User: The target is F0F1 ATP synthase subunit epsilon from Enterococcus: MKLSLISPEGLHYEQEVEGFVFDSRTGQKTVLADQIETLSFFNFTKLSILSDEVSDIFYIALGYVLVKENESKIVAKLVSKEEEETEKRYQRLTKRTQKDEIE

The starting antibody Fv, numbered sequentially along each chain, is: VH: QVQLQESGPGLVKPSETLSLTCTVSGYTISADDLWGWIRQPPGKGLEWIGSIYDLESTTYNPSLKTRVTISVDTSKNQFSLKLSSVTAADTAVYYCARFSFEIDPLSGTPSFDIDIWGQGTMVTVSS VL: QSALTQPPSASGSPGQSVTISCTGTSSDIGRFDLVSWYQQHPGKAPKLMIYEVSKRASGVPDRFSGSKSGNTASLTVSGLQAEDEADYYCSSLSTESPFVFGGGTKLTVL

Predicted starting complex, target first:
């Protein structure tokens, strides 16, 4: 299964993978080869990539996963390999919205 | 109407640092913005220099990466370019720009383009 | 040197159609549907005309259209008008850079 990961900084990852795991807004999901077409949104999550050659972890936020035709595309506003930094950025991008909505 | 205006010296000596500022008017710079710089040598094509997202996340053209710094000053509503160790090959019109990154889940493909350009400023590298 | 190859010039008579090609590789145009086209009149900044291969930017006439096949994108200008005389640049996402440009095509209206 081909996996692509894109953000405003460009392409971060593109390889054939066995699958990946992330937390969608509705719960944790494991995506494997030959799955049905799905679209899932995420807020802030660890992305665990399942591969024979490379075990990779990314931290991603504010985006979606589209699974289609043995290909998965992950589009996210925030991507890095550093959990704490990515979470701080996520909180910065979303905290103004939460505070503004109370008023 | 959002407008971008480049400013800085039009003449830079070889080996020195080219420094340009882009002033944004009609819009306040925010964390969800993607800003950057493009240049065009006289009579030649366009070259992307780099961009900055989320006020601090920079991405640079690999051919220029070691010489480029892009930064944002939110207090002045400006972003800037520094290009070190310049040569005559760096003579060009420099454009600041706002880039668009749109997330369209129906297509599964983001939109990646340049929707607002500055007027351009000519920088000549000469003794 | 540009990462994408465009013909240096193109021409047509008023009312005719002209197609400008933009050829890349499987690392850029052939990889994602993220081709854009920019129009640049002399002494002015470029203006976005087409994005996502075939979508027209706001205010762009429908006589401008884009398409892609394999590693080659195309901009077609139908019903040529004198104001269409300009330089045209394609761009794409690549594996190495979020933006790569073609070398540009000077369109002359005869």
């Amino acid at each position: 299964m081909k996996l692509s990961l894109i953000s405003p900084e460009g392409l971060h990852y593109e390889q054939e993978v066995e699958g990946f795991v992330f937390d969608s807004r509705t719960g944790q999901k494991t995506v494997l080869a030959d799955q049905i077409e799905t679209l899932s949104f995420f807020n802030f999550t660890k992305l665990s990539i399942l591969s024979d050659e490379v075990s990779d972890i990314f931290y991603i936020a504010l985006g979606y996963v589209l699974v289609k035709e043995n290909e998965s595309k992950i589009v996210a506003k925030l991507v890095s390999k550093e959990e704490e930094e990515t979470e701080k950025r996520y909180q910065r991008l979303t905290k103004r919205t939460q505070k503004d909505e109370i008023e | 109407q959002v407008q971008l205006q480049e400013s800085g010296p039009g003449l830079v000596k070889p080996s020195e640092t080219l420094s340009l500022t882009c002033t944004v008017s009609g819009y306040t710079i925010s964390a969800d913005d993607l800003w950057g710089w493009i240049r065009q040598p006289p009579g030649k094509g366009l070259e992307w220099i780099g961009s900055i997202y989320d006020l601090e996340s920079t991405t640079y053209n690999p051919s220029l990466k070691t010489r480029v710094t892009i930064s944002v000053d939110t207090s002045k509503n400006q972003f800037s370019l520094k290009l070190s160790s310049v040569t005559a090959a760096d003579t060009a019109v420099y454009y600041c720009a706002r880039f668009s990154f749109e997330i369209d889940p129906l297509s599964g493909t983001p939109s990646f383009d340049i929707d607002i350009w500055g007027q351009g400023t000519m920088v000549t590298v000469s003794s | 040197q540009s990462a994408l190859t465009q013909p240096p010039s193109a021409s047509g008579s008023p009312g005719q159609s002209v197609t400008i090609s933009c050829t890349g590789t499987s690392s850029d145009i052939g990889r994602f549907d993220l081709v854009s086209w920019y129009q640049q009149h002399p002494g002015k900044a470029p203006k976005l005309m087409i994005y996502e291969v075939s979508k027209r930017a706001s205010g762009v006439p429908d006589r401008f259209s884009g398409s892609k096949s394999g590693n080659t994108a195309s901009l077609t200008v139908s019903g040529l008008q004198a104001e269409d005389e300009a330089d045209y640049y394609c761009s794409s996402l690549s594996t190495e850079s979020p933006f790569v440009f073609g070398g540009g095509t000077k369109l002359t209206v005869l």

Reply: Every structure and binding outcome here is a computed prediction, and none is measured.

User: Heavy S30 has no steady target contact, while heavy Y53 rests against target P8 and K77. Is heavy S30Y/Y53G a predicted downgrade from the starting design?

Reply: Yes, a large one, and the variant cannot be placed reliably on the target. Glycine removes the ring lying against P8 and K77, a plausible cause, though the added bulk at heavy 30 could also matter.

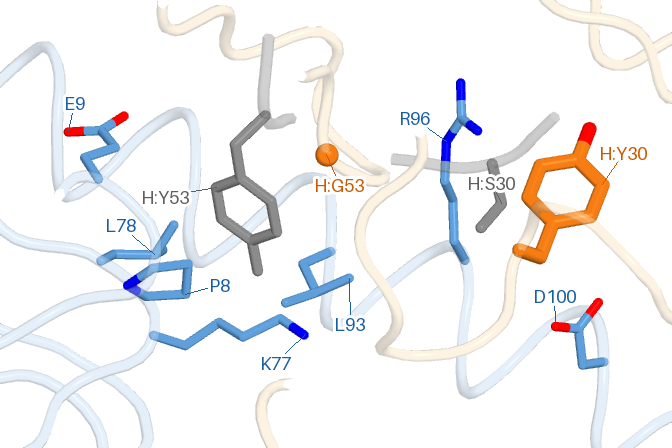
Heavy Y53G and S30Y near target P8, K77 and R96, with old side chains gray, new ones orange and target residues blue. In every panel, a dashed line is a polar contact in that particular model; the description keeps to bonds found in a majority of the models.

User: Where does heavy S30G/T109S land relative to the running best? Heavy S30 makes no lasting contact, and heavy T109 grazes target Y64 and K73.

Reply: Above it in the predictions, so both changes carry forward. Heavy G30 brushes target R96, and heavy S109 makes a backbone hydrogen bond to Y64. Light L93 gains target I6, while heavy D54 loses its backbone bond to target R92. Smaller residues may let the loops settle closer.

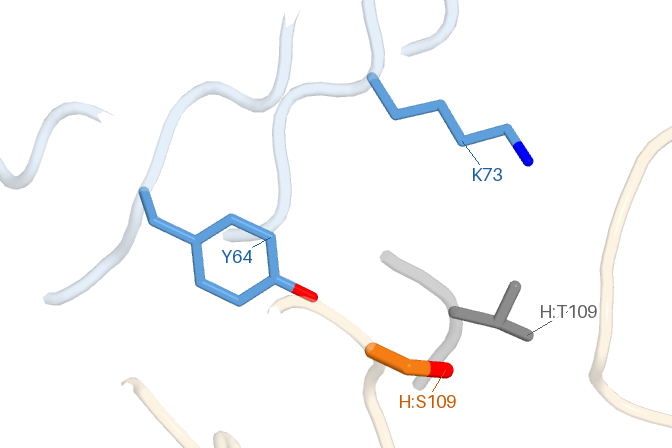
Heavy T109S beside target Y64 and K73.

User: Heavy A31 skims target R92, L93 and R96, and heavy P110 sits against target V75. Is the target expected to be bound less tightly after heavy A31G/P110V?

Reply: No, about equally tightly in the model, and the running best stays. Heavy G31 still skims R92 and L93, and heavy V110 keeps V75. Valine probably supplies much the same small nonpolar surface as proline.

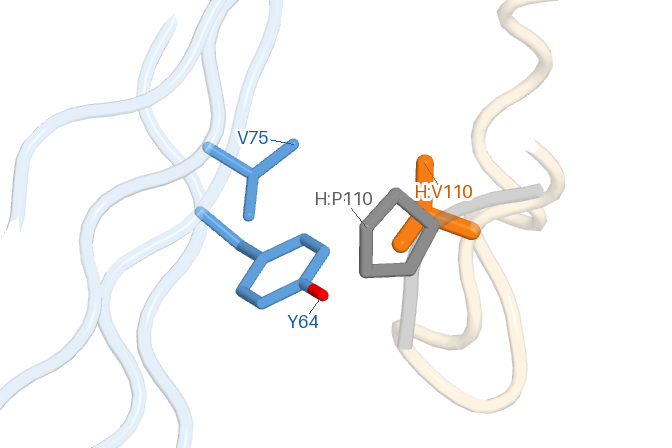
Heavy P110V beside target Y64 and V75.

User: Give a predicted verdict on heavy Y53S/P110Q: tighter, looser or the same? Heavy Y53 now meets target P8 and E9, and heavy P110 meets target V75.

Reply: Much looser in the model, with no dependable bound arrangement. Both changes put polar side chains where rings met nonpolar target surface, so either could be responsible.

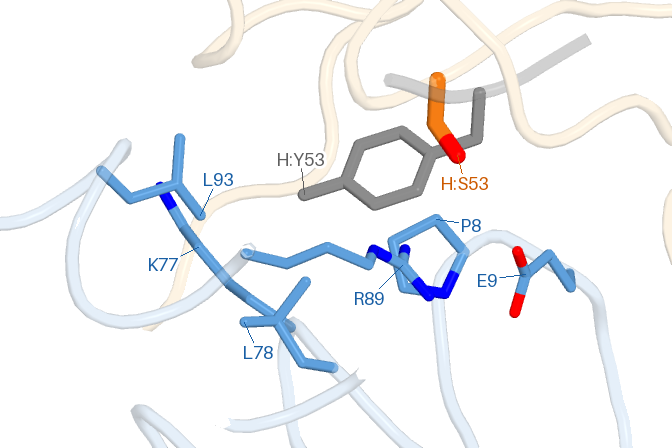
Heavy Y53S near target P8, E9 and K77.

User: Heavy T59 grazes target E9, and heavy I103 nestles against target Y64, V75 and K77. Should heavy T59Y/I103Y be considered a downgrade?

Reply: Yes, a large predicted downgrade. Heavy Y59 leans on E9, heavy Y103 keeps the same partners, and heavy F112 adds target S7 and G10. Heavy D54 regains its backbone bond to target R92, while light L93 loses target I6. These contacts do not explain so large a drop.

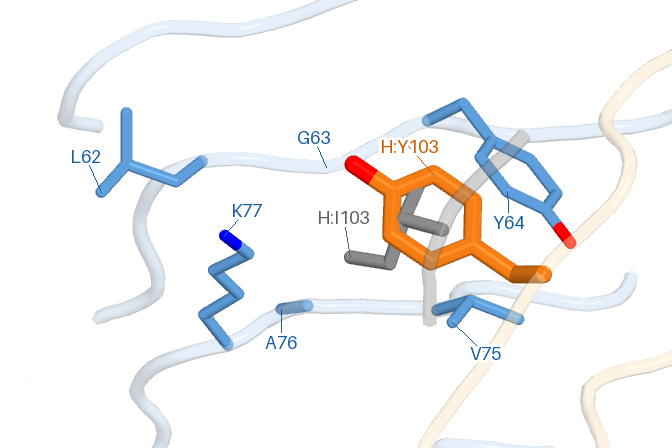
Heavy I103Y among target Y64, V75 and K77.

User: Heavy Y53 touches target P8 and E9, and heavy F112 also touches P8. Where does heavy Y53F/F112V land?

Reply: Below the running best, as predicted. Heavy F53 lies against P8 and target K77, but heavy V112 has no steady contact, and gains elsewhere, including heavy D54 against target L93, do not compensate. Valine is probably too short to reach P8, and the missing tyrosine hydroxyl may also count.

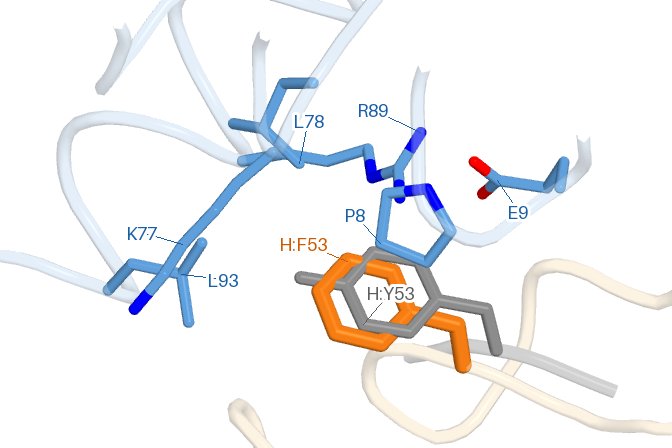
Heavy Y53F near target P8, E9 and K77.

User: Light S94 brushes target L11, and light T95 rests on it. Does light S94T/T95E loosen predicted binding?

Reply: No, predicted binding is tighter, and this becomes the running best. Light T94 has no steady contact, and light E95 sits near the like charge of target E14. Light P98 gains target E9, while light R31 stops pressing against E14. The contacts leave this improvement unexplained.

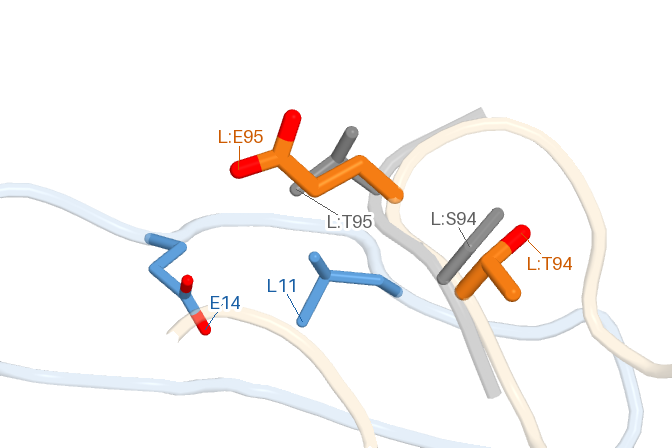
Light T95E and S94T beside target L11 and E14.

User: What is the verdict on heavy L106G/P110V/F112I with light S97R? Heavy P110 contacts target V75 and heavy F112 contacts target P8, while the other two have no steady partner.

Reply: Much looser predicted binding. Heavy V110 keeps V75, but heavy I112 only grazes target S7, and heavy G106 and light R97 find no partner. Heavy P105 gains target L39 and Y64, while light R31 loses a backbone bond to target K73. Losing the ring against P8 is again a suspect.

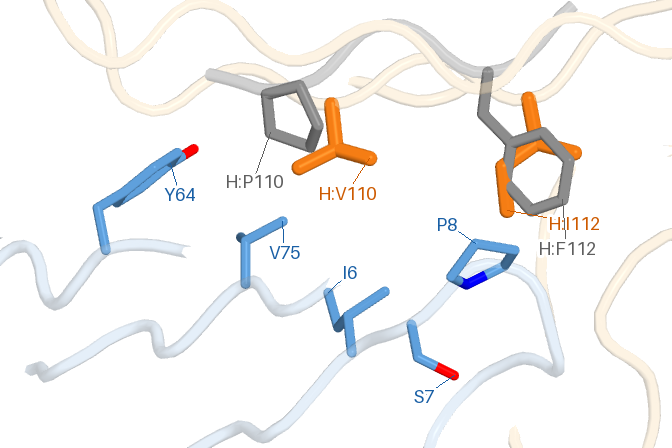
Heavy P110V and F112I near target S7, P8 and V75.

User: Heavy Y53 lies against target P8 and K77, and light S27 skims target E14. Is heavy Y53F with light S27R a downgrade?

Reply: Yes, the predictions mark it far down. Heavy F53 keeps both partners, and light R27 makes no steady contact. Light R31 presses against E14 again but loses a salt bridge to target E71. The hydroxyl may matter, or the new arginine may disturb its loop; this pair cannot separate the two.

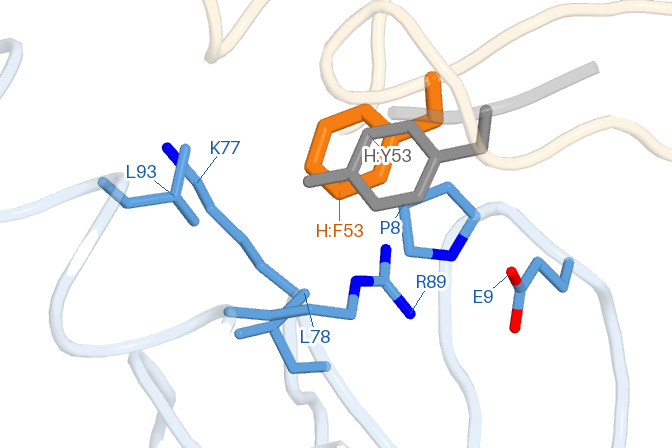
Heavy Y53F with target P8, K77 and L78.

User: Heavy F101 spans target S7, P8 and V75, and heavy P105 lightly meets target L39 and F41. Where does heavy F101L/P105V fall?

Reply: Far below the running best in the predictions. Heavy V105 sits more fully against L39, F41 and target Y64, and heavy F112 adds target I6 and S7. However, heavy L101 keeps only P8, and heavy Y53 loses target K77. Leucine probably cannot cover the patch that the flat ring spans.

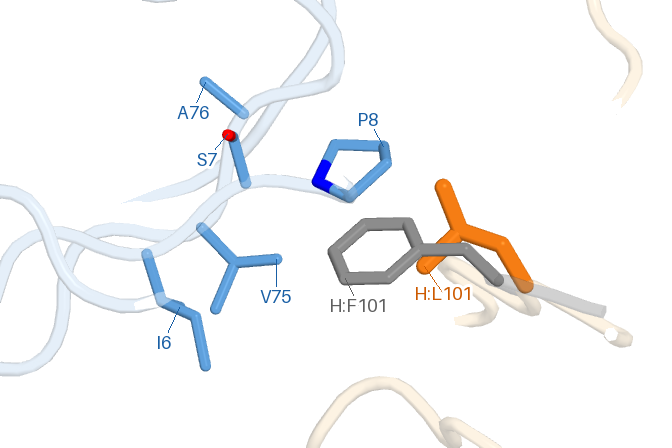
Heavy F101L beside target S7, P8 and V75.

User: Heavy L34 touches target P8, heavy F101 covers target S7, P8 and V75, light S27 skims target E14, and light P98 meets target E9. Will heavy L34N/F101I with light S27R/P98V bind less tightly in the model?

Reply: Yes, predicted binding is far weaker, and no trustworthy complex emerges. Altering two nonpolar neighbors of P8 together may undo that patch, although the light changes could contribute.

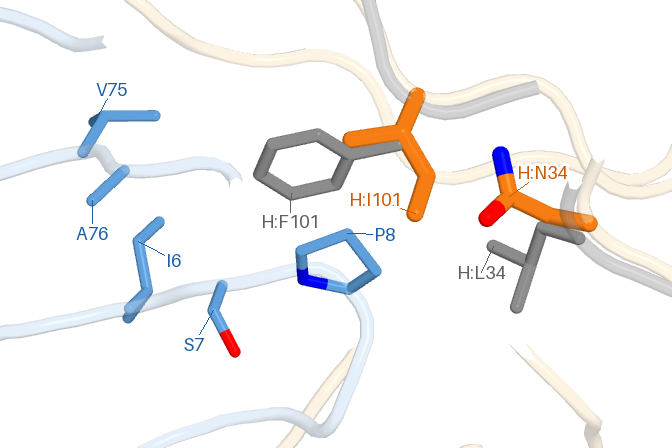
Heavy F101I and L34N near target S7, P8 and V75, with the variant laid onto the earlier design's pose.

User: Give a verdict on heavy Y53V/T59S/I103F/S109F. Heavy Y53 contacts target P8 and K77, and heavy I103 target Y64 and V75. Heavy T59 grazes target E9, and heavy S109 grazes Y64.

Reply: Much looser by prediction, with its placement uncertain. Losing the tyrosine could hurt, as could crowding two new rings near Y64.

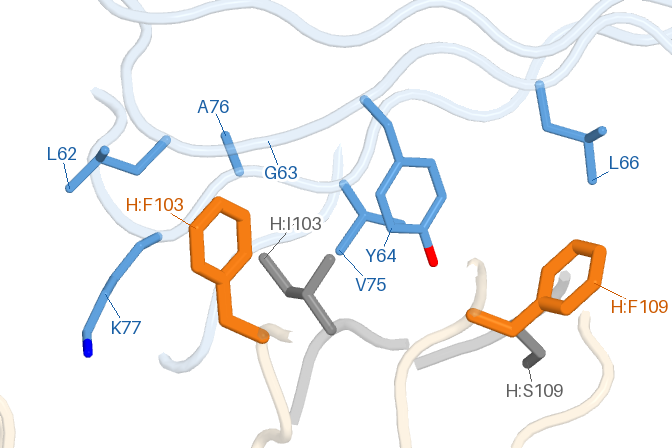
Heavy I103F and S109F near target Y64, L66 and V75.

User: Heavy S57 hydrogen-bonds to target E9, and heavy I103 rests on target Y64 and V75. Does heavy S57N/I103V count as a downgrade?

Reply: Yes, a predicted downgrade. Heavy N57 keeps the hydrogen bond and also leans on E9 and target R89, but heavy V103 retains only Y64. Being one carbon shorter, valine probably leaves a gap beside V75.

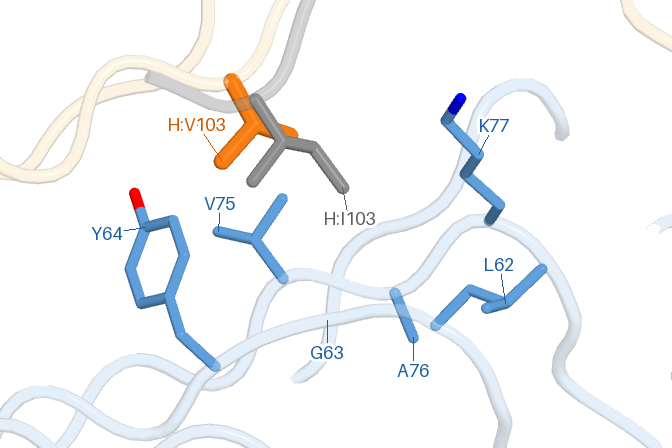
Heavy I103V beside target Y64 and V75.

User: Heavy D32 forms a salt bridge with target K77. Heavy D54 bridges to target R89 and R92, with a backbone bond to R92. Heavy P105 brushes target L39 and F41, and heavy S109 brushes target Y64. Where does heavy D32Y/D54E/P105I/S109D land?

Reply: Far below the running best, computationally. Heavy Y32 touches K77 and target L93 but cannot form the salt bridge. Heavy E54 keeps its bridges without the backbone bond, and heavy I105 makes only glancing contact. Heavy D109 pairs with target K73, which light R31 no longer hydrogen-bonds. The new charge pair apparently cannot offset these losses.

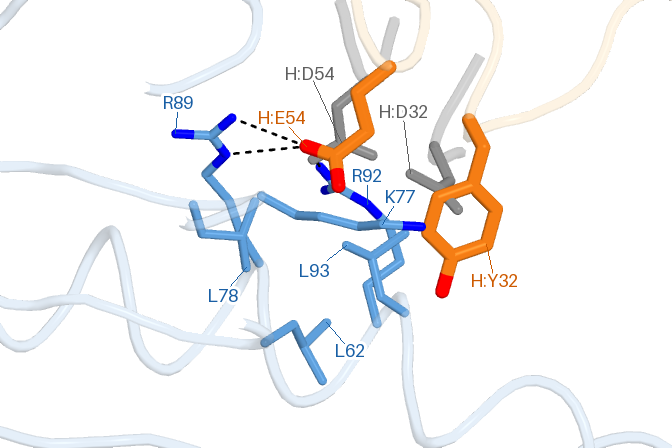
Heavy D54E and D32Y near target K77, R89, R92 and L93.

User: Heavy D32 pairs with target K77, and heavy Y53 lies against K77 and target P8. Light L93 meets target G10, and light P98 meets target E9. Is weaker binding expected after heavy D32L/Y53R with light L93F/P98F?

Reply: Yes, far weaker binding is expected, and the model finds no convincing placement. Removing an acid and adding arginine beside K77 may turn attraction into repulsion, while the light chain's new rings may be too bulky.

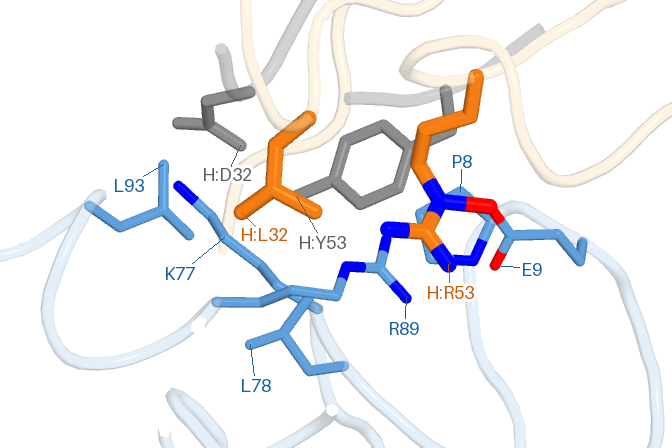
Heavy Y53R and D32L near target P8, K77 and R89.

User: What is the verdict on heavy W35L/S107R/P110S with light E95N? Heavy W35 and S107 have no steady contact, heavy P110 rests on target V75, and light E95 is near target E14.

Reply: Tighter predicted binding, making this the running best. Heavy L35 stays off the target, heavy R107 grazes target L39, heavy S110 skims target Y64 and V75, and light N95 brushes target L11 and E14. Heavy I103 gains target A76, and heavy L106 gains target F41. Relieved charge repulsion and a resettled heavy CDR3 loop could both help, but no single change can take the credit.

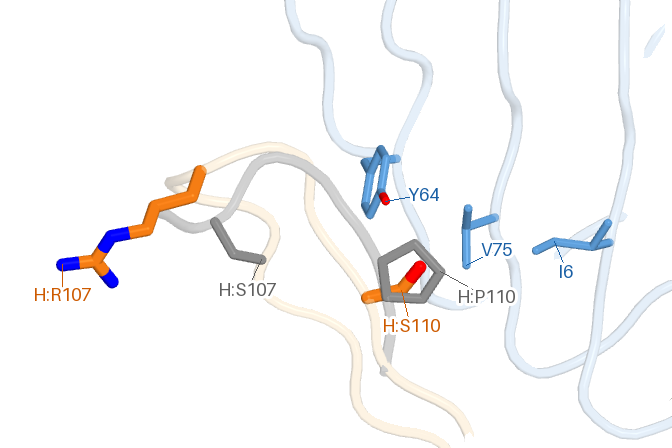
Heavy P110S and S107R with target I6, Y64 and V75.

User: Heavy D54 bridges to target R89 and R92, and heavy F101 spans target S7, P8 and V75. Heavy S109 has a backbone bond to target Y64, and heavy S110 skims Y64 and V75. Is heavy D54E/F101I/S109K/S110F a downgrade?

Reply: Yes, a large one in the predictions. Heavy F110 sits against V75, and heavy E54 keeps both salt bridges but drops the backbone bond to R92. Heavy I101 retains only P8, heavy K109 loses Y64, and heavy L34 loses P8. Several anchors probably weaken together.

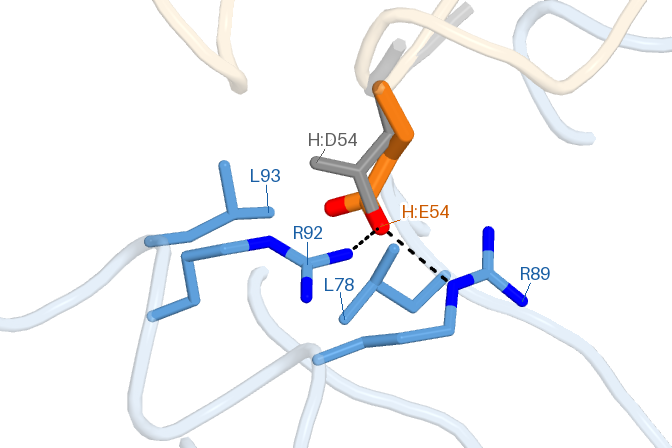
Heavy D54E beside target R89, R92 and L93.

User: Which design is best overall?

Reply: The one with heavy S30G/W35L/S107R/T109S/P110S and light S94T/T95N. It is predicted to bind far better than the start, with a confidently modelled interface: VH: QVQLQESGPGLVKPSETLSLTCTVSGYTIGADDLLGWIRQPPGKGLEWIGSIYDLESTTYNPSLKTRVTISVDTSKNQFSLKLSSVTAADTAVYYCARFSFEIDPLRGSSSFDIDIWGQGTMVTVSS VL: QSALTQPPSASGSPGQSVTISCTGTSSDIGRFDLVSWYQQHPGKAPKLMIYEVSKRASGVPDRFSGSKSGNTASLTVSGLQAEDEADYYCSSLTNESPFVFGGGTKLTVL

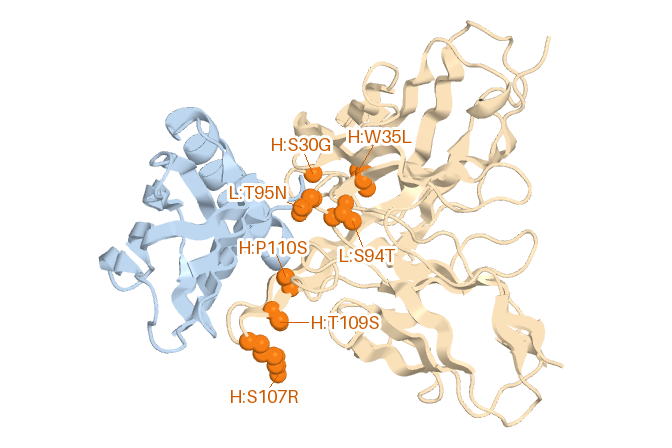
The whole final complex, with the target pale blue, the binder pale orange and side chains that differ from the start as orange spheres.

User: What does this target want from a binder?

Reply: The predictions favor nonpolar cover over target P8 and V75: tyrosine at heavy 53, phenylalanine at heavy 101 and 112, and leucine at heavy 34. Isoleucine at heavy 103 fits along target Y64 to K77, while heavy P105 and L106 cover target F41. On the light side, F32 and L93 meet target I6, and R31 pairs with target E14.

The target's basic residues favor aspartates: heavy D32 for K77, D33 for R96, and D54 for R89 and R92. Small residues suit heavy 108 and 109, which make backbone bonds to target Y64, and heavy S57 hydrogen-bonds to target E9.

Changes always come in combination, so blame at any one position is an inference. Still, the predictions argue against replacing heavy Y53, even with phenylalanine, trading the rings at heavy 101 or 112 for aliphatic side chains, resizing heavy I103, swapping out heavy D32 or D54, or putting bulk or charge at heavy 109.